# Designing a helical minibinder against Tepsin

The target is the AP-4 complex accessory subunit Tepsin, and the starting design is a 64-residue minibinder that meets it with two helices and the loop between them.

Target sequence: GPLGSMAAAPPLRDRLSFLHRLPILLKGTSDDDVPCPGYLFEEIAKISHESPGSSQCLLEYLLSRLHSSSGHGKLKVLKILLYLCSHGSSFFLLILKRNSAFIQEAAAFAGPPDPLHGNSLYQKVRAAAQDLGSTLFSDTVLPLAPSQPLGTPPATGM

Starting design: QESSLSEEERREKRREARELLSKLEKLLKKFESRSDADEDFYRYANKFAMKIRRELEELLEELQ

Backbone model:
Amino acid sequence: GPLGSMAAAPPLRDRLSFLHRLPILLKGTSDDDVPCPGYLFEEIAKISHESPGSSQCLLEYLLSRLHSSSGHGKLKVLKILLYLCSHGSSFFLLILKRNSAFIQEAAAFAGPPDPLHGNSLYQKVRAAAQDLGSTLFSDTVLPLAPSQPLGTPPATGM
Amino acid sequence: QESSLSEEERREKRREARELLSKLEKLLKKFESRSDADEDFYRYANKFAMKIRRELEELLEELQ
Repeated sequence: GPLGSMAAAPPLRDRLSFLHRLPILLKGTSDDDVPCPGYLFEEIAKISHESPGSSQCLLEYLLSRLHSSSGHGKLKVLKILLYLCSHGSSFFLLILKRNSAFIQEAAAFAGPPDPLHGNSLYQKVRAAAQDLGSTLFSDTVLPLAPSQPLGTPPATGM
Repeated sequence: QESSLSEEERREKRREARELLSKLEKLLKKFESRSDADEDFYRYANKFAMKIRRELEELLEELQ
């Protein structure tokens, strides 16, 4: 997985508990154009607070889902990650910062025009990735776009 | 350190591991393949569960 061999596997009890949570995660990250309901953001944030092992399982799931999903699922996962920046556990935020290479990849997300949505879905995914990067690294400039803040260059972020 | 555990501690850990396996088997039945649903999700869930099963089975072998 995205966190692969770089981290120790979570305890068995945490992984079993997380397995019970997967149906909730499916509802929030289904690969369709139905937005994730607000109560599911709250339930997912609760998972991050159960234990460090639950946070590891959650991040691994979300990154795997981000990789495997179409633009709809990618957008949902990115919005969930953005929510977790302010509502998830501090441990989740720590491991998210340490495993953030996916943000640049998502900010470059592109493909052939979707017959139903043209390029607007790719643009939404890219914008969500940029929002996540800005929120997660408010004092660091990410190479998501060559845009400049009102002052250039910022000496420090937040 | 399994090798330093008393026989009573090994029995307790075996009982706990078997209980977890029973709970896992019930969960696996809920995740049986559904061809009309999100295949990537169910593949992930089964793979995730199978890793847990393998580790519990290895633990039980070590505690024999």

Binder helix 1 lays L20, L24, L27 and F31 along the target helix carrying L16, L19, H20, L22 and P23. From the loop, binder D38 forms a salt bridge with target R65. On binder helix 2, F41 and Y44 rest against target Y61, F48 nestles among target R15, F18, L19 and C57, and A49 touches target L19. Further along, binder I52 and E55 reach target L12 and R15.

All structures and effects described here are computed predictions, assessed at the interface, and none is measured. Each step mutates the current lead and is compared with it.

## The rim and the helix 1 face

Step 1 introduces S22A and Y42W, and predicted affinity is higher. Binder position 22 makes no lasting target contact as either residue, and W42 only grazes target L26, as the tyrosine did. Nearby, binder L20 now reaches target R13, while binder K23 settles against target L16, close to the like charge of R13. Alanine favors helices and may steady helix 1, but the contacts at the mutated sites do not explain the gain. This design becomes the current lead.

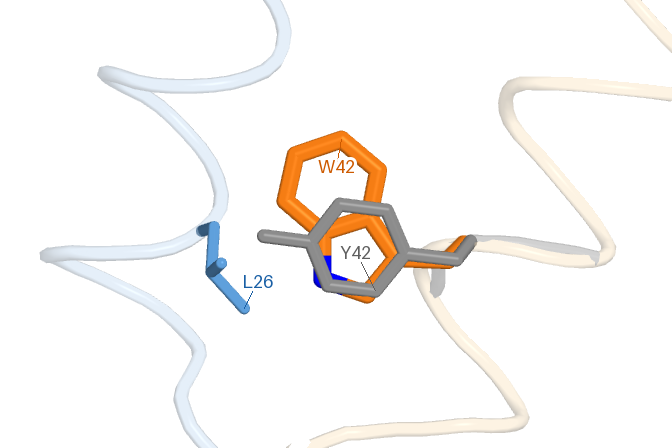
Y42W beside target L26, with the old side chain in gray, the new one in orange and target residues in blue. The close-ups each come from a single predicted structure, whose polar contacts are dashed; the text counts only contacts that most of the models share.

Step 2 combines K23E, L24A and E55D, leaving predicted affinity about the same. Binder E23 removes the positive charge near target R13 and hydrogen bonds to target H20. However, the small A24 nearly loses target L16, and D55 keeps the salt bridge to target R15 without reaching L12. Gains and losses may cancel, and the lead stays.

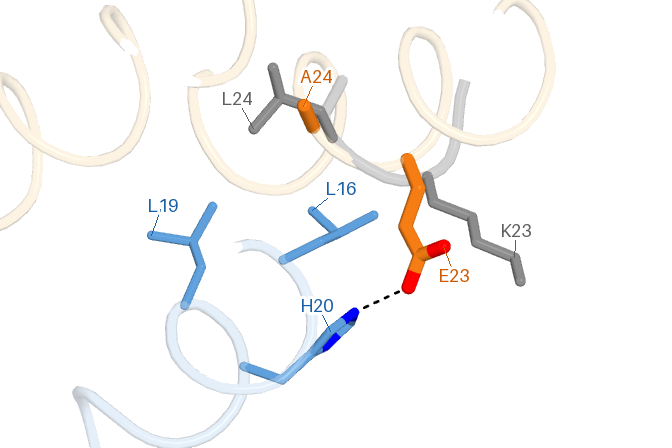
K23E and L24A with target L16, L19 and H20.

In step 3, F31I, D38E and K51N give a design that is predicted to bind more weakly. Binder F31 covered target L19 and P23, whereas isoleucine only brushes L19. E38 retains the salt bridge to target R65 and adds a hydrogen bond to the backbone of target D31, and N51 removes a like charge near target R15. Both look harmless, which makes the lost aromatic packing the likeliest cause.

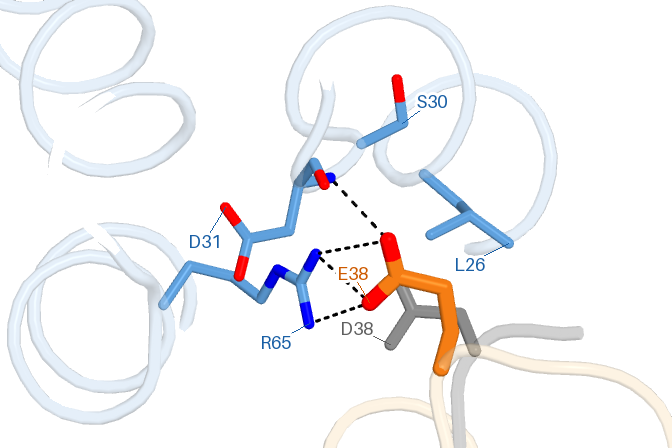
D38E with target L26, S30, D31 and R65.

Step 4 makes L27R, F31M and Y44A, and is computed to be strongly unfavorable. The complex can no longer be placed with confidence, so the new contacts are unknown. In the lead, binder L27 and F31 cover target L19, and binder Y44 lies against target Y61 and S64. Putting a charge on that nonpolar surface while removing aromatic rings from both helices plausibly takes away too much support.

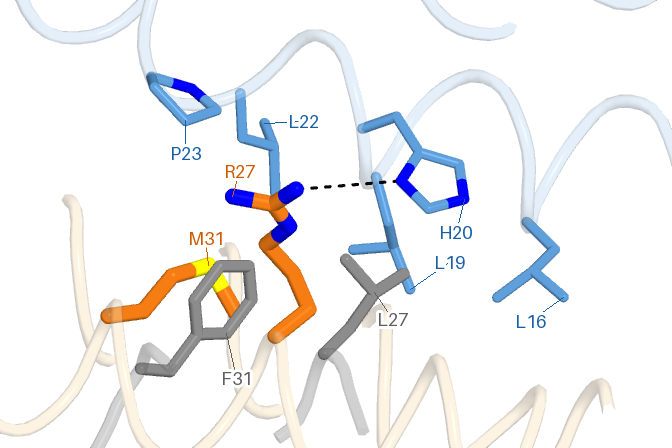
L27R and F31M with target L16, L19, H20, L22 and P23.

## The loop and the central hydrophobic patch

With D38T, F48L and A49L, step 5 underperforms in silico by a wide margin. Binder T38 gives up both the salt bridge to target R65 and the contact with L26. Where F48 spanned target R15, F18, L19 and C57, leucine reaches only L19, and the bulkier L49 finds nothing beyond the L19 that alanine already touched. The losses at binder positions 38 and 48 probably both matter.

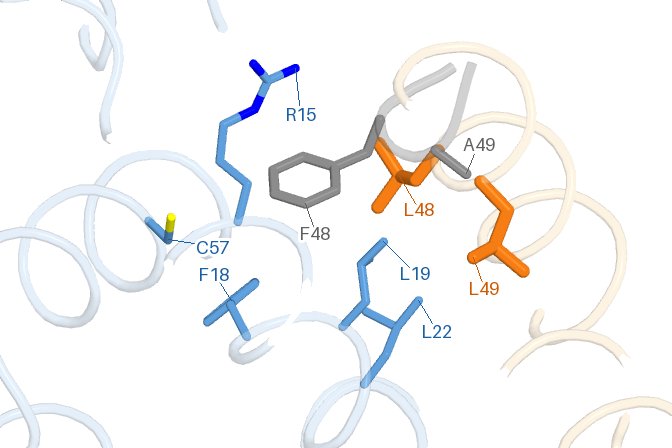
F48L and A49L with target R15, F18, L19, L22 and C57.

Step 6 brings K23E, R34L and Y44F, and is computed to be roughly neutral. Binder E23 again hydrogen bonds to target H20, L34 lies on target P23 and L26 where arginine only skimmed P23, and F44 adds target E60 to the tyrosine's partners. Meanwhile binder L20 slips off target R13, and binder E55 off target L12. The rearranged packing earns no clear advantage, so the lead is kept.

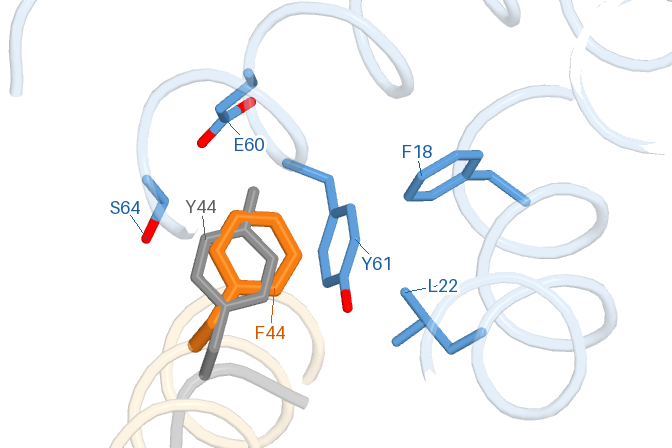
Y44F with target F18, L22, E60, Y61 and S64.

Step 7 pairs L27Q with F31M, and predicted affinity is lower. Binder Q27 stays on target L19 and trades packing against H20 for a hydrogen bond. M31 loses target P23 and hardly reaches L19, much like the isoleucine of step 3. A new polar bond apparently cannot make up for thinner hydrophobic cover here.

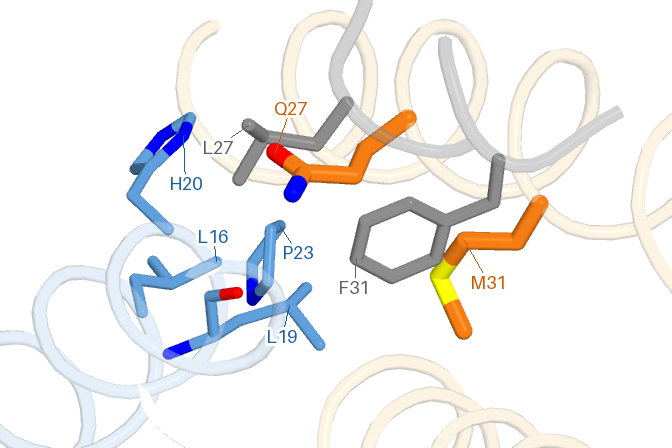
L27Q and F31M with target L16, L19, H20 and P23.

## Around target L12 and R15

The step 8 design, carrying A49V and E55K, is predicted to bind much more weakly. Binder V49 touches target L19 just as alanine did. Lysine at binder position 55 loses the packing on target L12 and replaces the salt bridge to R15 with a glancing contact between positive side chains. The charge reversal is the natural suspect, although valine's poorer fit to a helix could contribute.

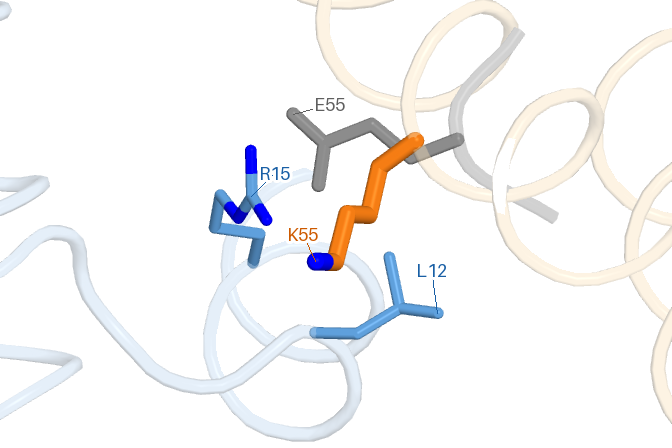
E55K with target L12 and R15.

For step 9, I52Y and L56V, predicted affinity is far lower. Binder Y52 spreads over target L12, R15 and L16, where the lead's isoleucine rests on R15 alone, and V56 keeps the leucine's contact with L12. Elsewhere, binder L20 and L24 both come off target L16, and binder F41 leaves target Y61. The large ring may wedge the binder out of position, costing more than it gains locally.

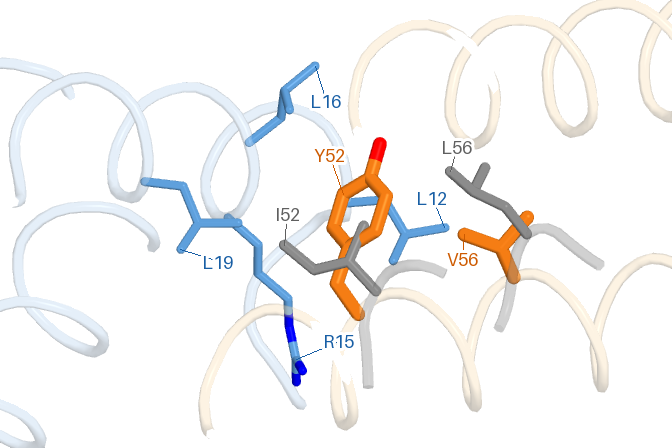
I52Y and L56V with target L12, R15, L16 and L19.

## The flanks of the interface

Step 10 tries D40R with Y44F and underperforms in silico. Binder D40 sat at the fringe of target R65 and S68, and the arginine now leans on S68. F44 touches target E60, Y61 and S64, as it did in step 6. Since Y44F was part of that neutral result, suspicion falls on bringing a positive charge near target R65, though no direct repulsion shows up.

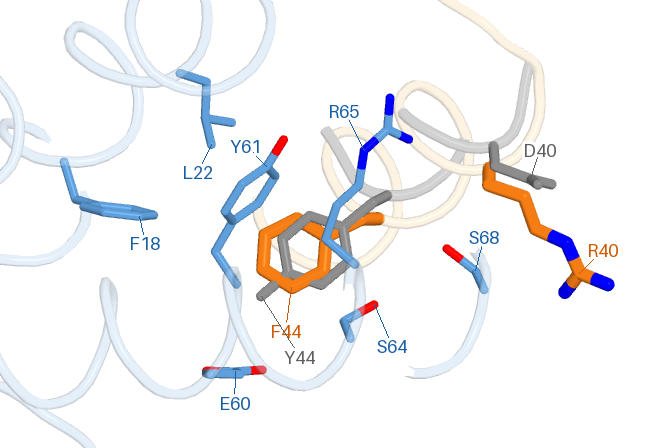
Y44F and D40R with target F18, L22, E60, Y61, S64, R65 and S68.

L20W and K23M, in step 11, are computed to be unfavorable. Binder W20 keeps target L16 but loses R13, and M23 moves from target L16 to H20. Binder L24 also lets go of L16. The like charge near target R13 is gone, but helix 1 seems to fit less snugly around that exposed leucine.

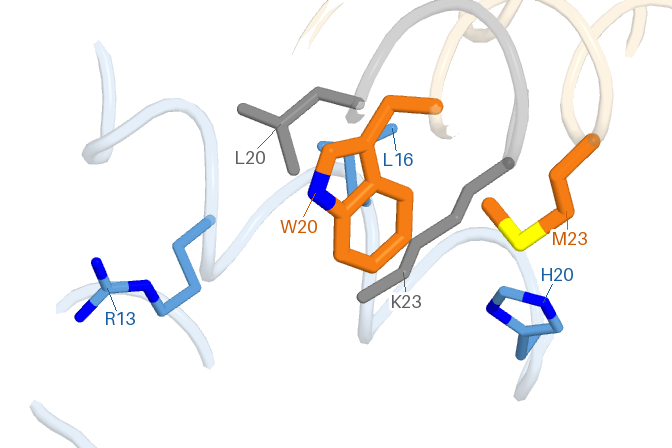
L20W and K23M with target R13, L16 and H20.

Step 12 joins L20M to Y44F, with essentially no change in predicted affinity. The flexible binder M20 adds target L12 while holding R13 and L16, and F44 adds target L22 and E60 while holding Y61 and S64. Both substitutions appear tolerated, but their wider reach is not enough to replace the lead.

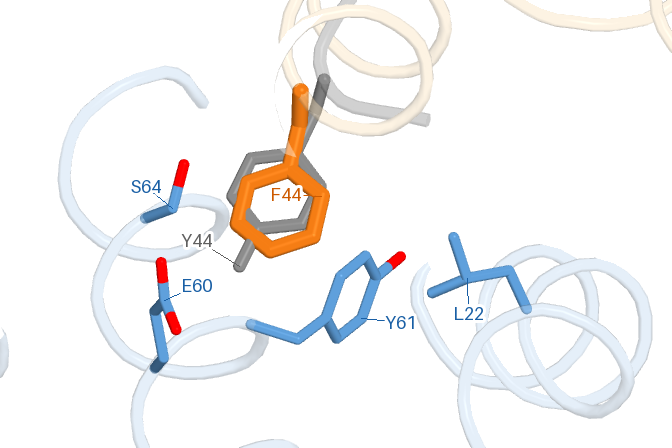
Y44F with target L22, E60, Y61 and S64.

In step 13, the design with L20Y, D40N and F41W performs on a par with the lead in silico. Binder N40 hydrogen bonds to the backbone of target S68. W41 preserves the phenylalanine's packing, extends to target R65 and hydrogen bonds to the backbone of target L22. On helix 1, Y20 loses target R13, and binder K23 and L24 leave target L16, which may offset those additions. The lead is unchanged.

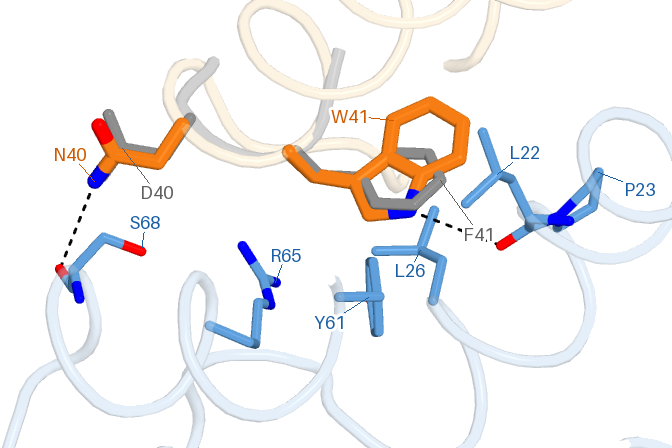
F41W and D40N with target L22, P23, L26, Y61, R65 and S68.

## The target helix from L12 to H20

Step 14 makes K51Y and I52M, and the design is predicted to bind more weakly. Binder Y51 removes the like charge near target R15 but finds no stable partner. M52 reaches target L12, R15 and L16, while binder L20 loses target L16 and binder A49 loses target L19. As in step 9, a longer side chain at position 52 may be displacing its neighbors.

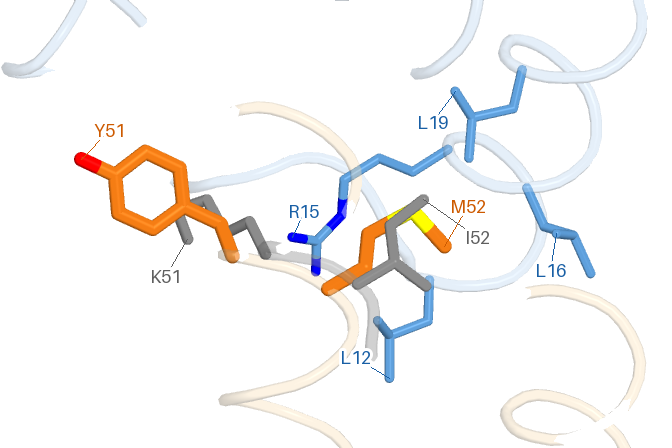
I52M and K51Y with target L12, R15, L16 and L19.

Predicted affinity is lower for step 15, which carries L20I, K23L and A49V. Binder I20 exchanges target R13 for L12, L23 only skims target L16, and V49 remains on target L19. Binder L24 loses target L16, and binder E55 and L56 lose target L12. Added hydrophobicity seems of little use when the side chain shapes loosen the surrounding packing.

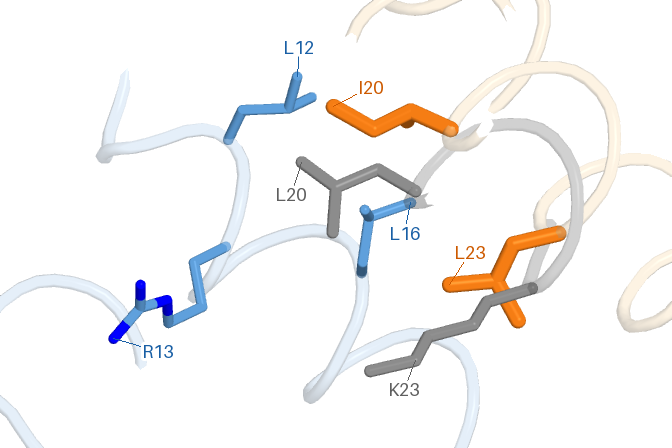
L20I and K23L with target L12, R13 and L16.

Step 16 combines L27S, F48M and A49M, and is computed to be unfavorable. The short binder S27 keeps target L19 but cannot reach H20. M48 holds target R15 and F18 and loses L19 and C57, while M49 gains no new partner. Like leucine in step 5, methionine covers only part of the surface that F48 fills, a likely contributor to the decline.

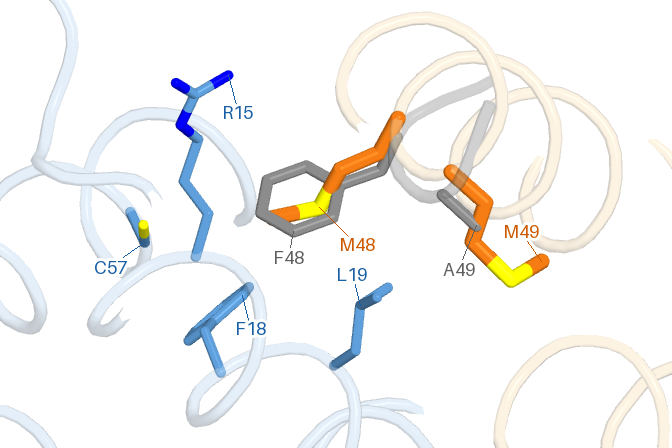
F48M and A49M with target R15, F18, L19 and C57.

Step 17 brings together L20M, K23E and E55D, and outperforms the current lead in silico. Binder M20 spans target L12, R13 and L16. E23 turns the like-charge approach to target R13 into a salt bridge, hydrogen bonds to H20 and stays on L16. D55 gives up target L12 but retains the salt bridge to R15.

Each of these mutations appeared earlier in a neutral combination, and binder E23 did not pair with target R13 in those designs. The benefit may therefore depend on having M20, E23 and an intact L24 together on the binder. All three mutations carry forward into the new lead.

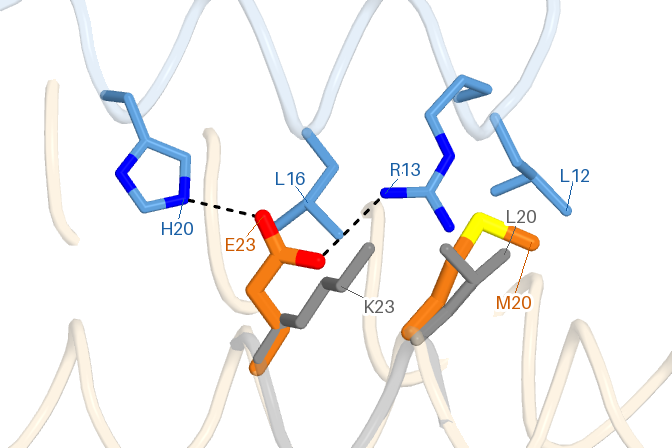
L20M and K23E with target L12, R13, L16 and H20.

Step 18 adds D40G and I52L, and predicted affinity holds about level. Binder G40 loses the faint contact with target S68 and remains at the edge of R65. L52 extends from target R15 to L12 and L16, with no contacts lost elsewhere, perhaps because it is no bulkier than isoleucine. Neither mutation is kept.

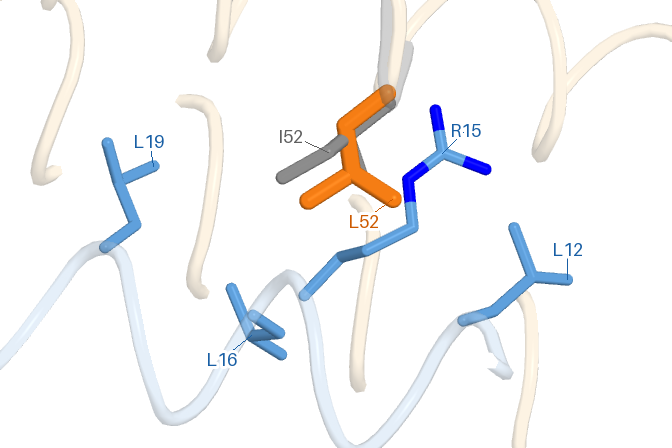
I52L with target L12, R15, L16 and L19.

## The final design and what Tepsin favors

The best design is the one from step 17, carrying L20M, S22A, K23E, Y42W and E55D. Its modelled interface is confident, and it is predicted to bind much more tightly than the starting design.

Final sequence: QESSLSEEERREKRREAREMLAELEKLLKKFESRSDADEDFWRYANKFAMKIRRDLEELLEELQ

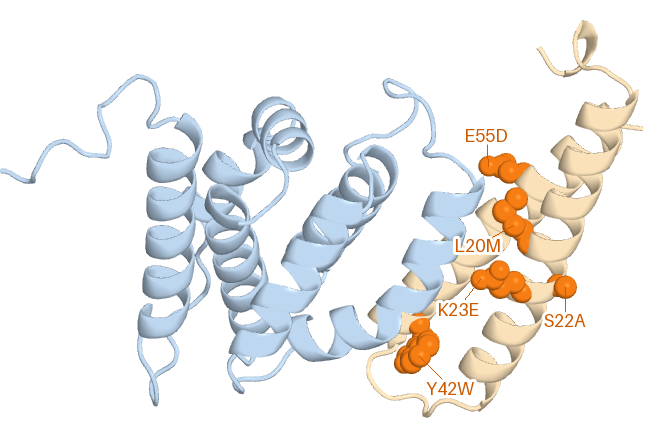
The final complex, with the target in pale blue, the binder in pale orange and side chains that differ from the start as orange spheres.

Because mutations always came in groups, preferences at single positions are inferences. The predictions favor a hydrophobic center in which binder L27, F31 and F48 surround target L19, with a small alanine at binder position 49. Aromatic rings at binder positions 41 and 44 cover the region around target Y61, where W41 and F44 appear tolerated. Binder M20 and L24 cover target L16, isoleucine or leucine suits binder position 52, and binder L56 rests on target L12.

Around that center, the predictions favor acidic binder residues facing the target's arginines: E23 for R13, D38 for R65, and aspartate or glutamate at position 55 for R15. They disfavor designs that remove the ring at binder position 31 or 48, make position 27 polar, enlarge position 49 or 52, or place a positive charge at 40 or 55. Extra contacts at one site are a poor guide unless the neighboring packing survives.